User: Which surface of the target, a DUF1488 domain-containing protein from Hyphomicrobiales, does this 93-residue minibinder cover?

Target: MAIAFPNRARSYDETARRIRFLGHDGMFEIRFSMDIDVLTKGPCPAATSERDYLAGFDGLRTQILDVAKRVYGSKRENSIVLKLSDFK

Starting binder: SMEEDIKILEPFFEKLAELEAKKGIKATKKEAKEAIKLLKKYAKTGKASKELKKLLMKFAILRGIYKEEFEGDPEFIRALEILEEVLSEAMAQ

Expert: It covers a largely helical patch, including the target's nonpolar Leu39 and Leu60 and polar Thr62 and Gln63, plus a loop around Cys44. All structures and binding changes here are computed, not measured. Each design is compared with the parent, the best one so far.

User: Binder Ile65, in helix 3, grazes target Ala47, Asp52, Ala55 and Gly56. Is Ile65→Met predicted to strengthen or weaken binding?

Expert: Predicted to weaken it greatly, with no reliable bound arrangement. Flexible methionine may fit this shallow spot less well than branched isoleucine.

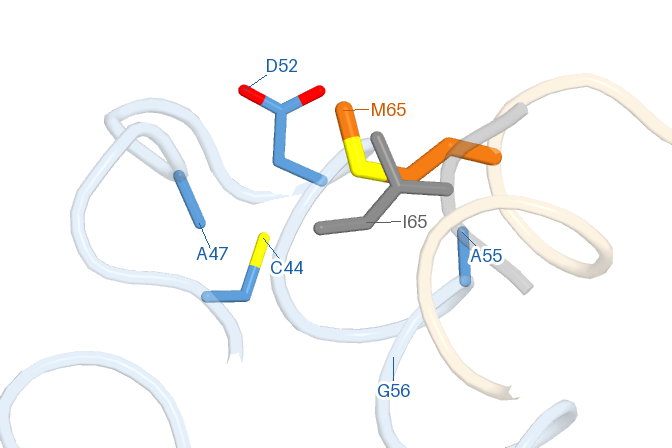
Ile65→Met near target Asp52 and Ala55, with the old side chain gray, the new one orange and target residues blue. Each close-up shows one of several predicted models, with close polar atoms joined by dashes; a bond that most other predictions lack is treated as absent in the text.

User: Binder Lys23 brushes target Asp52, and the binder's loop residue Ile25 rests on target Ala46. With Lys23→Gln and Ile25→Val, does it hold on as well as before?

Expert: No, it is predicted to hold on far less well, and its placement is uncertain. Lost charge attraction or shorter nonpolar reach could be responsible.

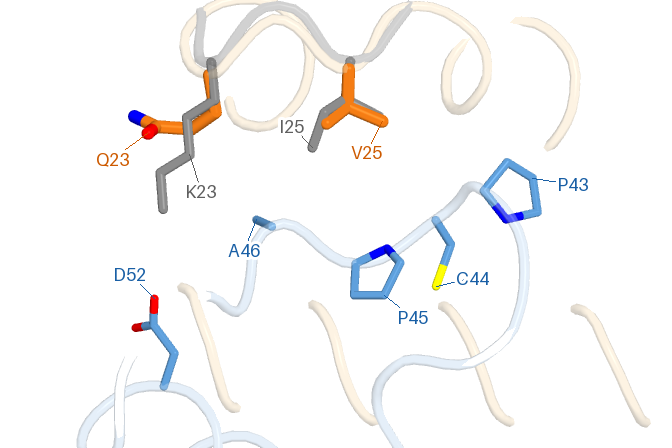
Lys23→Gln and Ile25→Val, overlaid on the parent's pose near target Ala46 and Asp52.

User: Binder Ala60, in helix 3, lightly touches target Gly59 and Leu60. Is Ala60→Ser worse at binding than the parent?

Expert: Yes, far worse in the prediction, with no dependable pose. A hydroxyl may be costly to bury against this nonpolar surface.

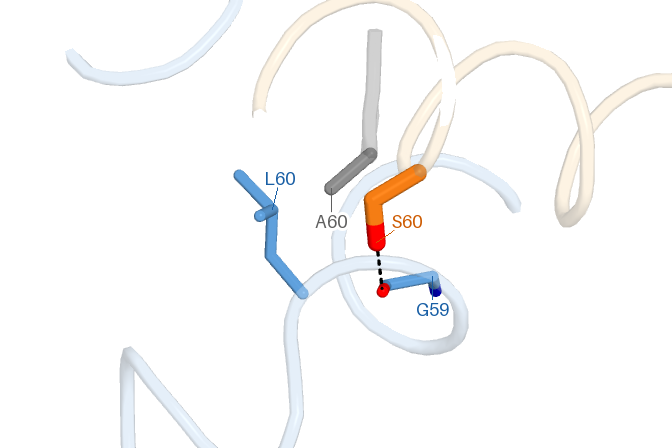
Ala60→Ser beside target Gly59 and Leu60.

User: Binder Lys54, in helix 3, has no lasting target contact. Estimate whether Lys54→Arg improves, impairs or maintains binding.

Expert: It is predicted to improve binding, and this becomes the parent. Arg54 skims target Gly42 and Pro43, while binder Ile25 loses its packing against target Ala46. Arginine's longer reach and extra hydrogen-bond donors probably suit the loop's backbone.

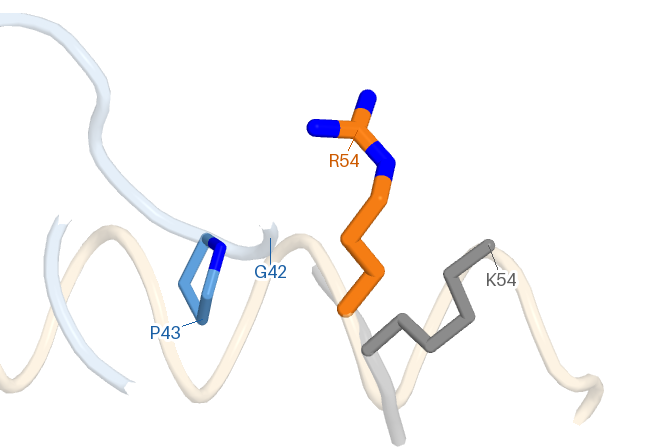
Lys54→Arg beside target Gly42 and Pro43.

User: Binder Ile65 now rests against target Asp52. Should Ile65→Val strengthen or weaken binding?

Expert: It is predicted to weaken it sharply, leaving no trustworthy pose. Valine keeps the branching but is shorter, so together with methionine it suggests that both size and shape matter.

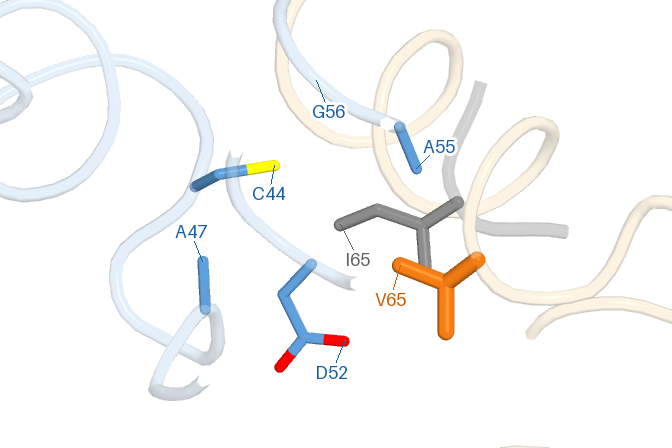
Ile65→Val near target Asp52, Ala55 and Gly56.

User: Binder Glu20, in helix 1, makes no consistent target contact. Does Glu20→Tyr hold on as well as the parent?

Expert: No, its predicted hold is much weaker. No clear pose emerges, and the contacts do not explain the loss.

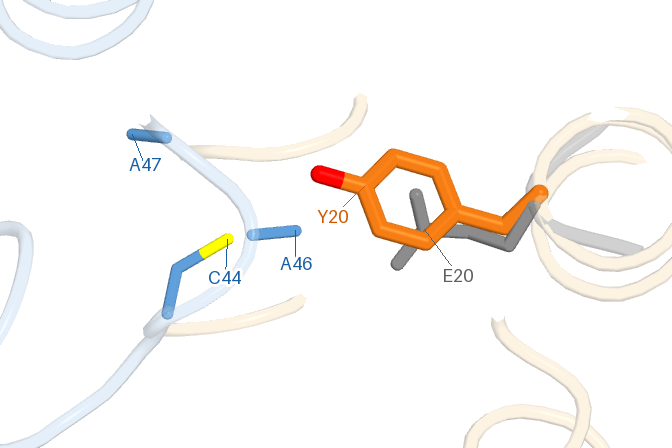
Glu20→Tyr, overlaid on the parent's pose near target Cys44, Ala46 and Ala47.

User: Neither binder Ala27, in helix 2, nor Leu80, in helix 4, steadily touches the target. Is Ala27→Lys with Leu80→Phe worse at binding?

Expert: No, it is predicted to be better, and both substitutions carry forward. Neither new residue makes a steady target contact, so the gain is unexplained and cannot be assigned to either.

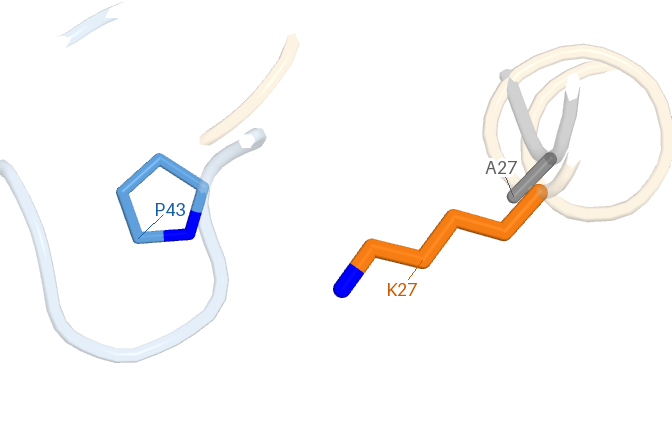
Ala27→Lys, shown with target Pro43.

User: Binder Glu68, in helix 3, lacks a regular target partner, while Leu87, in helix 4, lies against target Gln63. Estimate the effect of Glu68→Ile with Leu87→Phe.

Expert: The pair is expected to impair binding severely, and the binder has no clear placement. The ring may crowd target Gln63, though losing the glutamate could also matter.

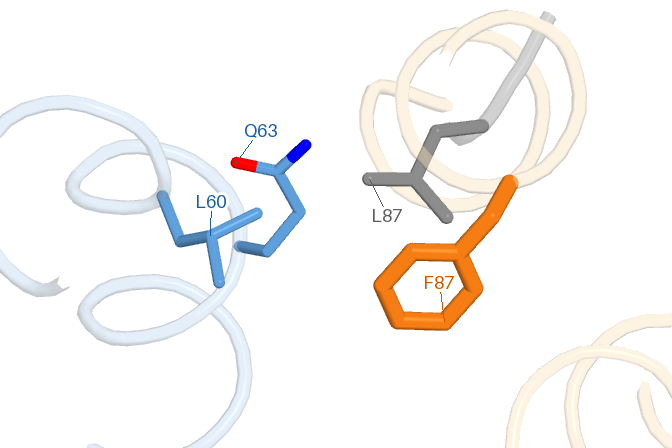
Binder Leu87→Phe near target Leu60 and Gln63.

User: In this parent, binder Ile25 again meets target Ala46, and binder Ala60 grazes target Gly59 and Leu60. Does Ile25→Trp with Ala60→Asn strengthen or weaken binding?

Expert: It is predicted to weaken it greatly, with no settled pose. Either larger side chain may not fit, and asparagine could share serine's polarity problem.

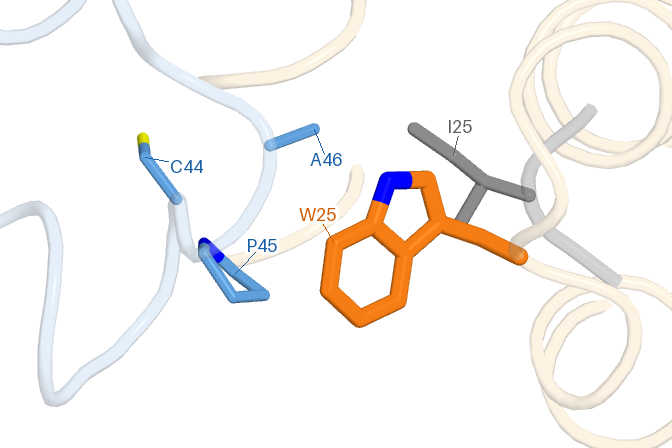
Ile25→Trp near target Cys44, Pro45 and Ala46.

User: Binder Met57, in helix 3, nestles against target Leu60 and Phe87, and binder Leu87 against target Gln63. Does Met57→Lys with Leu87→Ile hold on as well?

Expert: No, its modelled hold is far poorer and its position unresolved. A charge on that nonpolar patch is a plausible cause, but isoleucine's different shape may contribute.

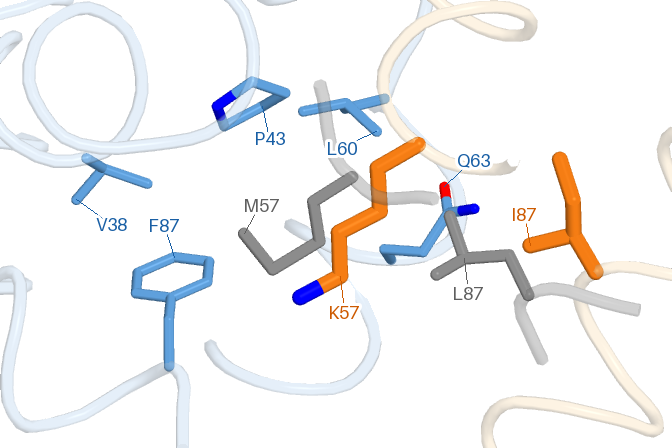
Met57→Lys and Leu87→Ile near target Leu60, Gln63 and Phe87.

User: Binder Glu20 now brushes target Cys44 and Ala46, and binder Arg63, in helix 3, hydrogen-bonds to the backbone of target Gly59. Is Glu20→Lys with Arg63→Met worse than the parent?

Expert: Yes, predicted binding is far worse, without a reliable pose. Methionine cannot donate that hydrogen bond, but the charge reversal may matter too, since Glu20→Tyr alone also fares badly.

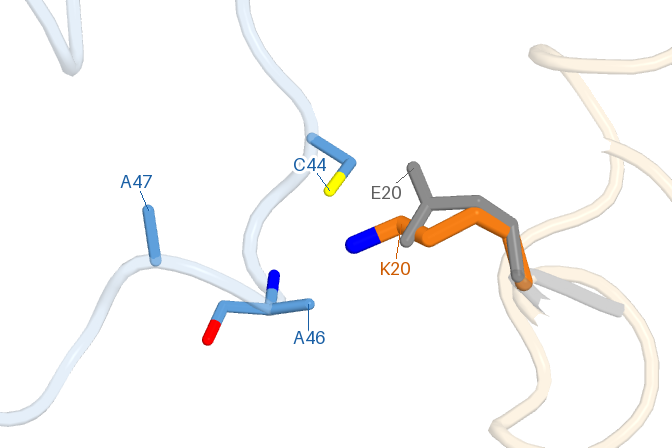
Glu20→Lys, overlaid on the parent's pose near target Cys44 and Ala46.

User: Binder Glu14, in helix 1, has no stable target contact, while Glu84, in helix 4, leans on and hydrogen-bonds to target Thr62. Would Glu14→Lys with Glu84→Gln improve, impair or maintain binding?

Expert: The prediction is an improvement, making this the parent. Gln84 keeps the Thr62 bond and adds a backbone hydrogen bond with target Gln63, while Lys14 has no steady partner. Binder Arg54, Met57 and Ile61 gain packing against target Gly42, Pro43 and Gly56 respectively, although binder Arg63 loses its bond to target Gly59. A neutral amide may sit better near the target's acidic Asp66, but neither substitution appears alone.

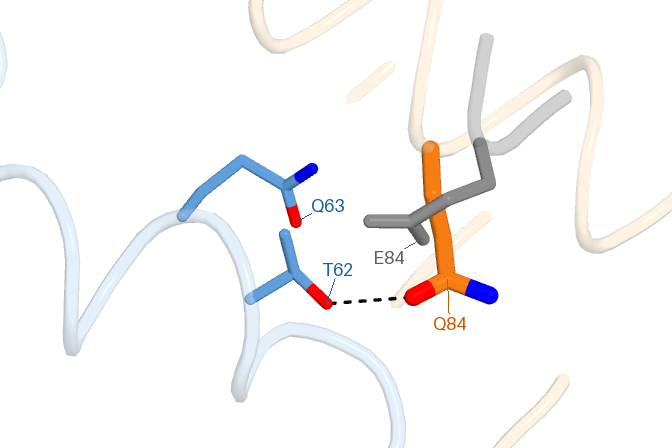
Glu84→Gln beside target Thr62 and Gln63.

User: Binder Lys58, in helix 3, lies on target Pro43, and binder Leu87 on target Gln63. Is Lys58→Gln with Leu87→Phe predicted to strengthen or weaken binding?

Expert: Predicted to weaken it markedly, with no convincing pose. Both designs with phenylalanine here do poorly, which suggests crowding, but each carries another substitution.

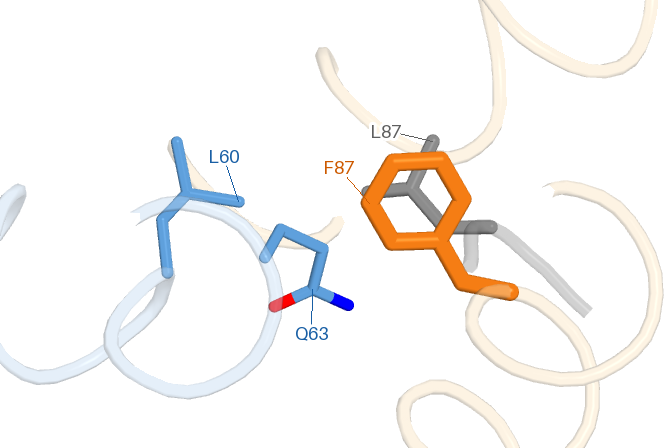
Binder Leu87→Phe beside target Leu60 and Gln63.

User: Binder Arg54 now presses against target Gly42 and hydrogen-bonds to its backbone, and binder Phe80 covers target Gly59. Does Arg54→Thr with Phe80→Ser hold on as well?

Expert: No, it is predicted to hold on less well. Thr54 only skims target Gly42 and Pro43, and Ser80 has no lasting contact. Binder Leu62 loses its packing against target Cys44, and binder Gln84 its backbone bond with target Gln63. Both replacements are probably too short to keep the old contacts.

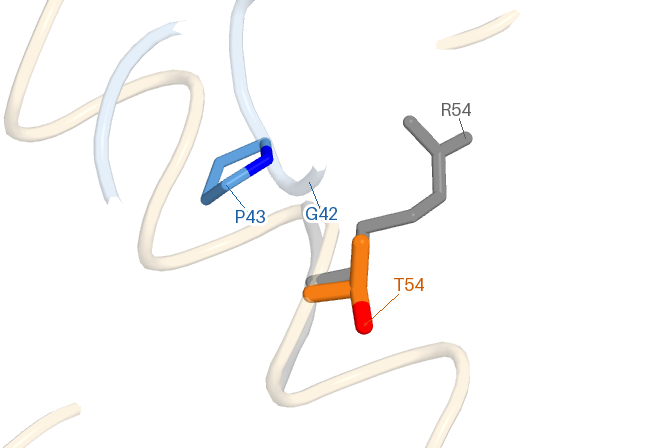
Arg54→Thr beside target Gly42 and Pro43.

User: Binder Met57 contacts target Pro43 and Leu60, and binder Lys58 shares that proline. Is Met57→Gln with Lys58→Ser worse at binding?

Expert: Yes, computed binding is far worse, and the pose is uncertain. Both substitutions remove nonpolar surface that likely covers the proline. Like the Lys57 design, this fits a need for a hydrophobic residue at binder position 57, without proving it.

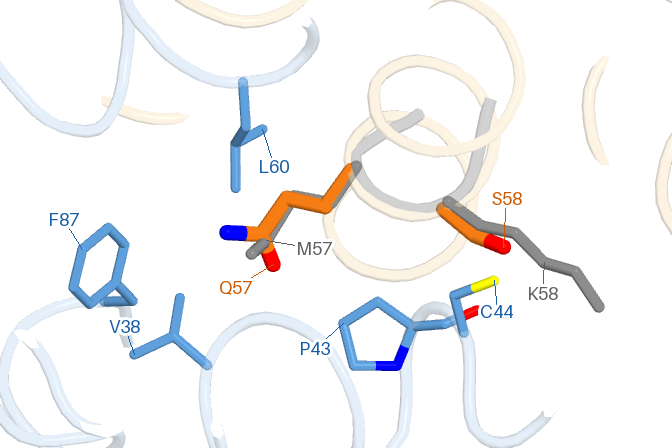
Met57→Gln and Lys58→Ser, overlaid on the parent's pose near target Pro43 and Leu60.

User: Binder Ser88, in helix 4, hydrogen-bonds to target Gln63 and Asp66. Estimate the effect of Ser88→Tyr.

Expert: It is expected to impair binding. Tyr88 rests against target Asp66 but makes neither bond. Binder Met91 gains contact with target Phe87, yet binder Met57 loses target Pro43, and binder Ile61 and Leu62 lose target Cys44. The bulky ring may tilt the binder away from the loop.

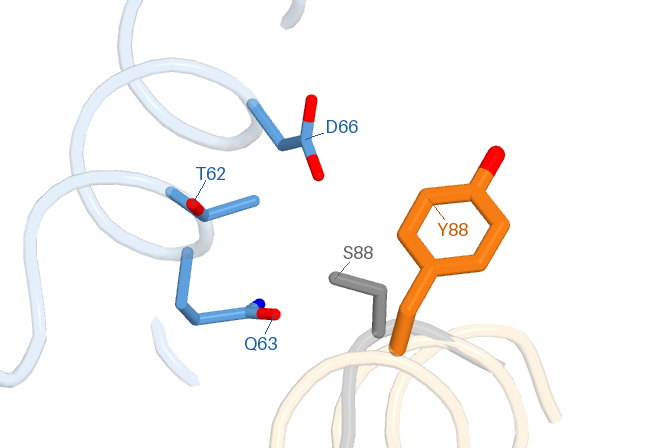
Ser88→Tyr near target Thr62, Gln63 and Asp66.

User: Binder Arg54 bonds to the backbone of target Gly42, and binder Gly64, in helix 3, grazes target Ala55 and Gly59. Does Arg54→Leu with Gly64→Ala strengthen or weaken binding?

Expert: It is predicted to weaken it greatly. Leu54 lies against target Gly42 and Pro43 without the hydrogen bond, and Ala64 meets target Asp58. Binder Gln84 gains bonds to target Gln63 and the Gly59 backbone, but binder Lys58, Ile61 and Leu62 lose target Pro43, Leu39 and Cys44 respectively. The missing bond, or a methyl group wedged between close helices, could be responsible.

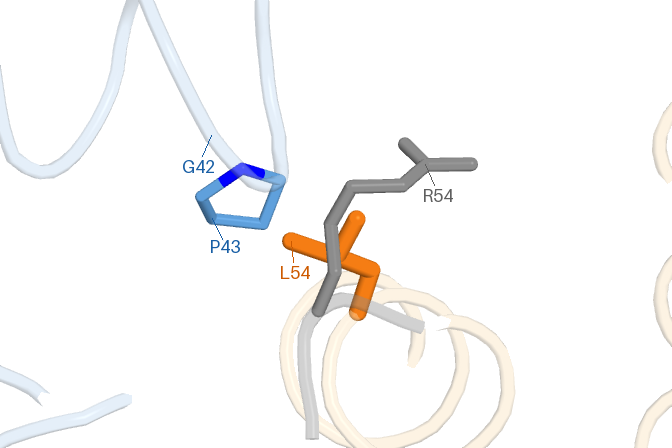
Arg54→Leu beside target Gly42 and Pro43.

User: Which design is best overall?

Expert: The one carrying Glu14→Lys, Ala27→Lys, Lys54→Arg, Leu80→Phe and Glu84→Gln. It is predicted to bind far better than the start, with a confidently modelled interface.

Its sequence: SMEEDIKILEPFFKKLAELEAKKGIKKTKKEAKEAIKLLKKYAKTGKASKELKRLLMKFAILRGIYKEEFEGDPEFIRAFEILQEVLSEAMAQ

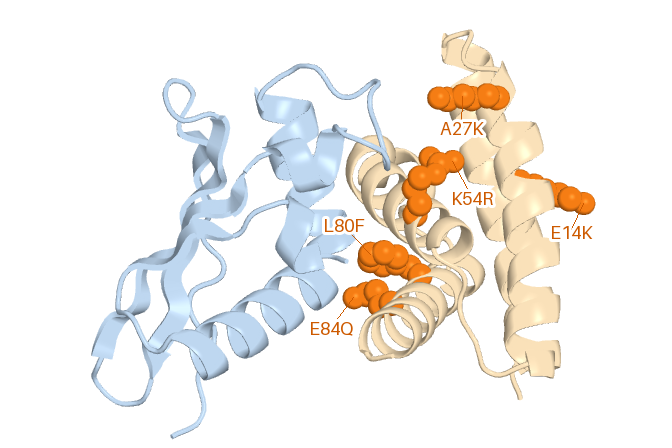
The final complex, with the target pale blue, the binder pale orange and side chains that differ from the start as orange spheres.

User: What does this target want from a binder?

Expert: The predictions favor a closely fitted, mostly nonpolar face on binder helix 3. Its Met57, Ile61 and Leu62, helped by Lys58, cover target Leu39, Pro43, Cys44 and Leu60. On the same helix they favor arginine at 54 to reach the target loop's backbone, alanine over serine at 60, and isoleucine over methionine or valine at 65.

On binder helix 4, they favor neutral hydrogen-bonding side chains, Gln84 and the small Ser88, facing target Thr62, Gln63 and Asp66, with binder Phe80, Leu87 and Met91 packing alongside.

They disfavor tyrosine at binder positions 20 and 88. Less certainly, because the substitutions come in pairs, they argue against polar residues at 57, shorter side chains at 58, phenylalanine at 87, and replacing Ile25 or Gly64.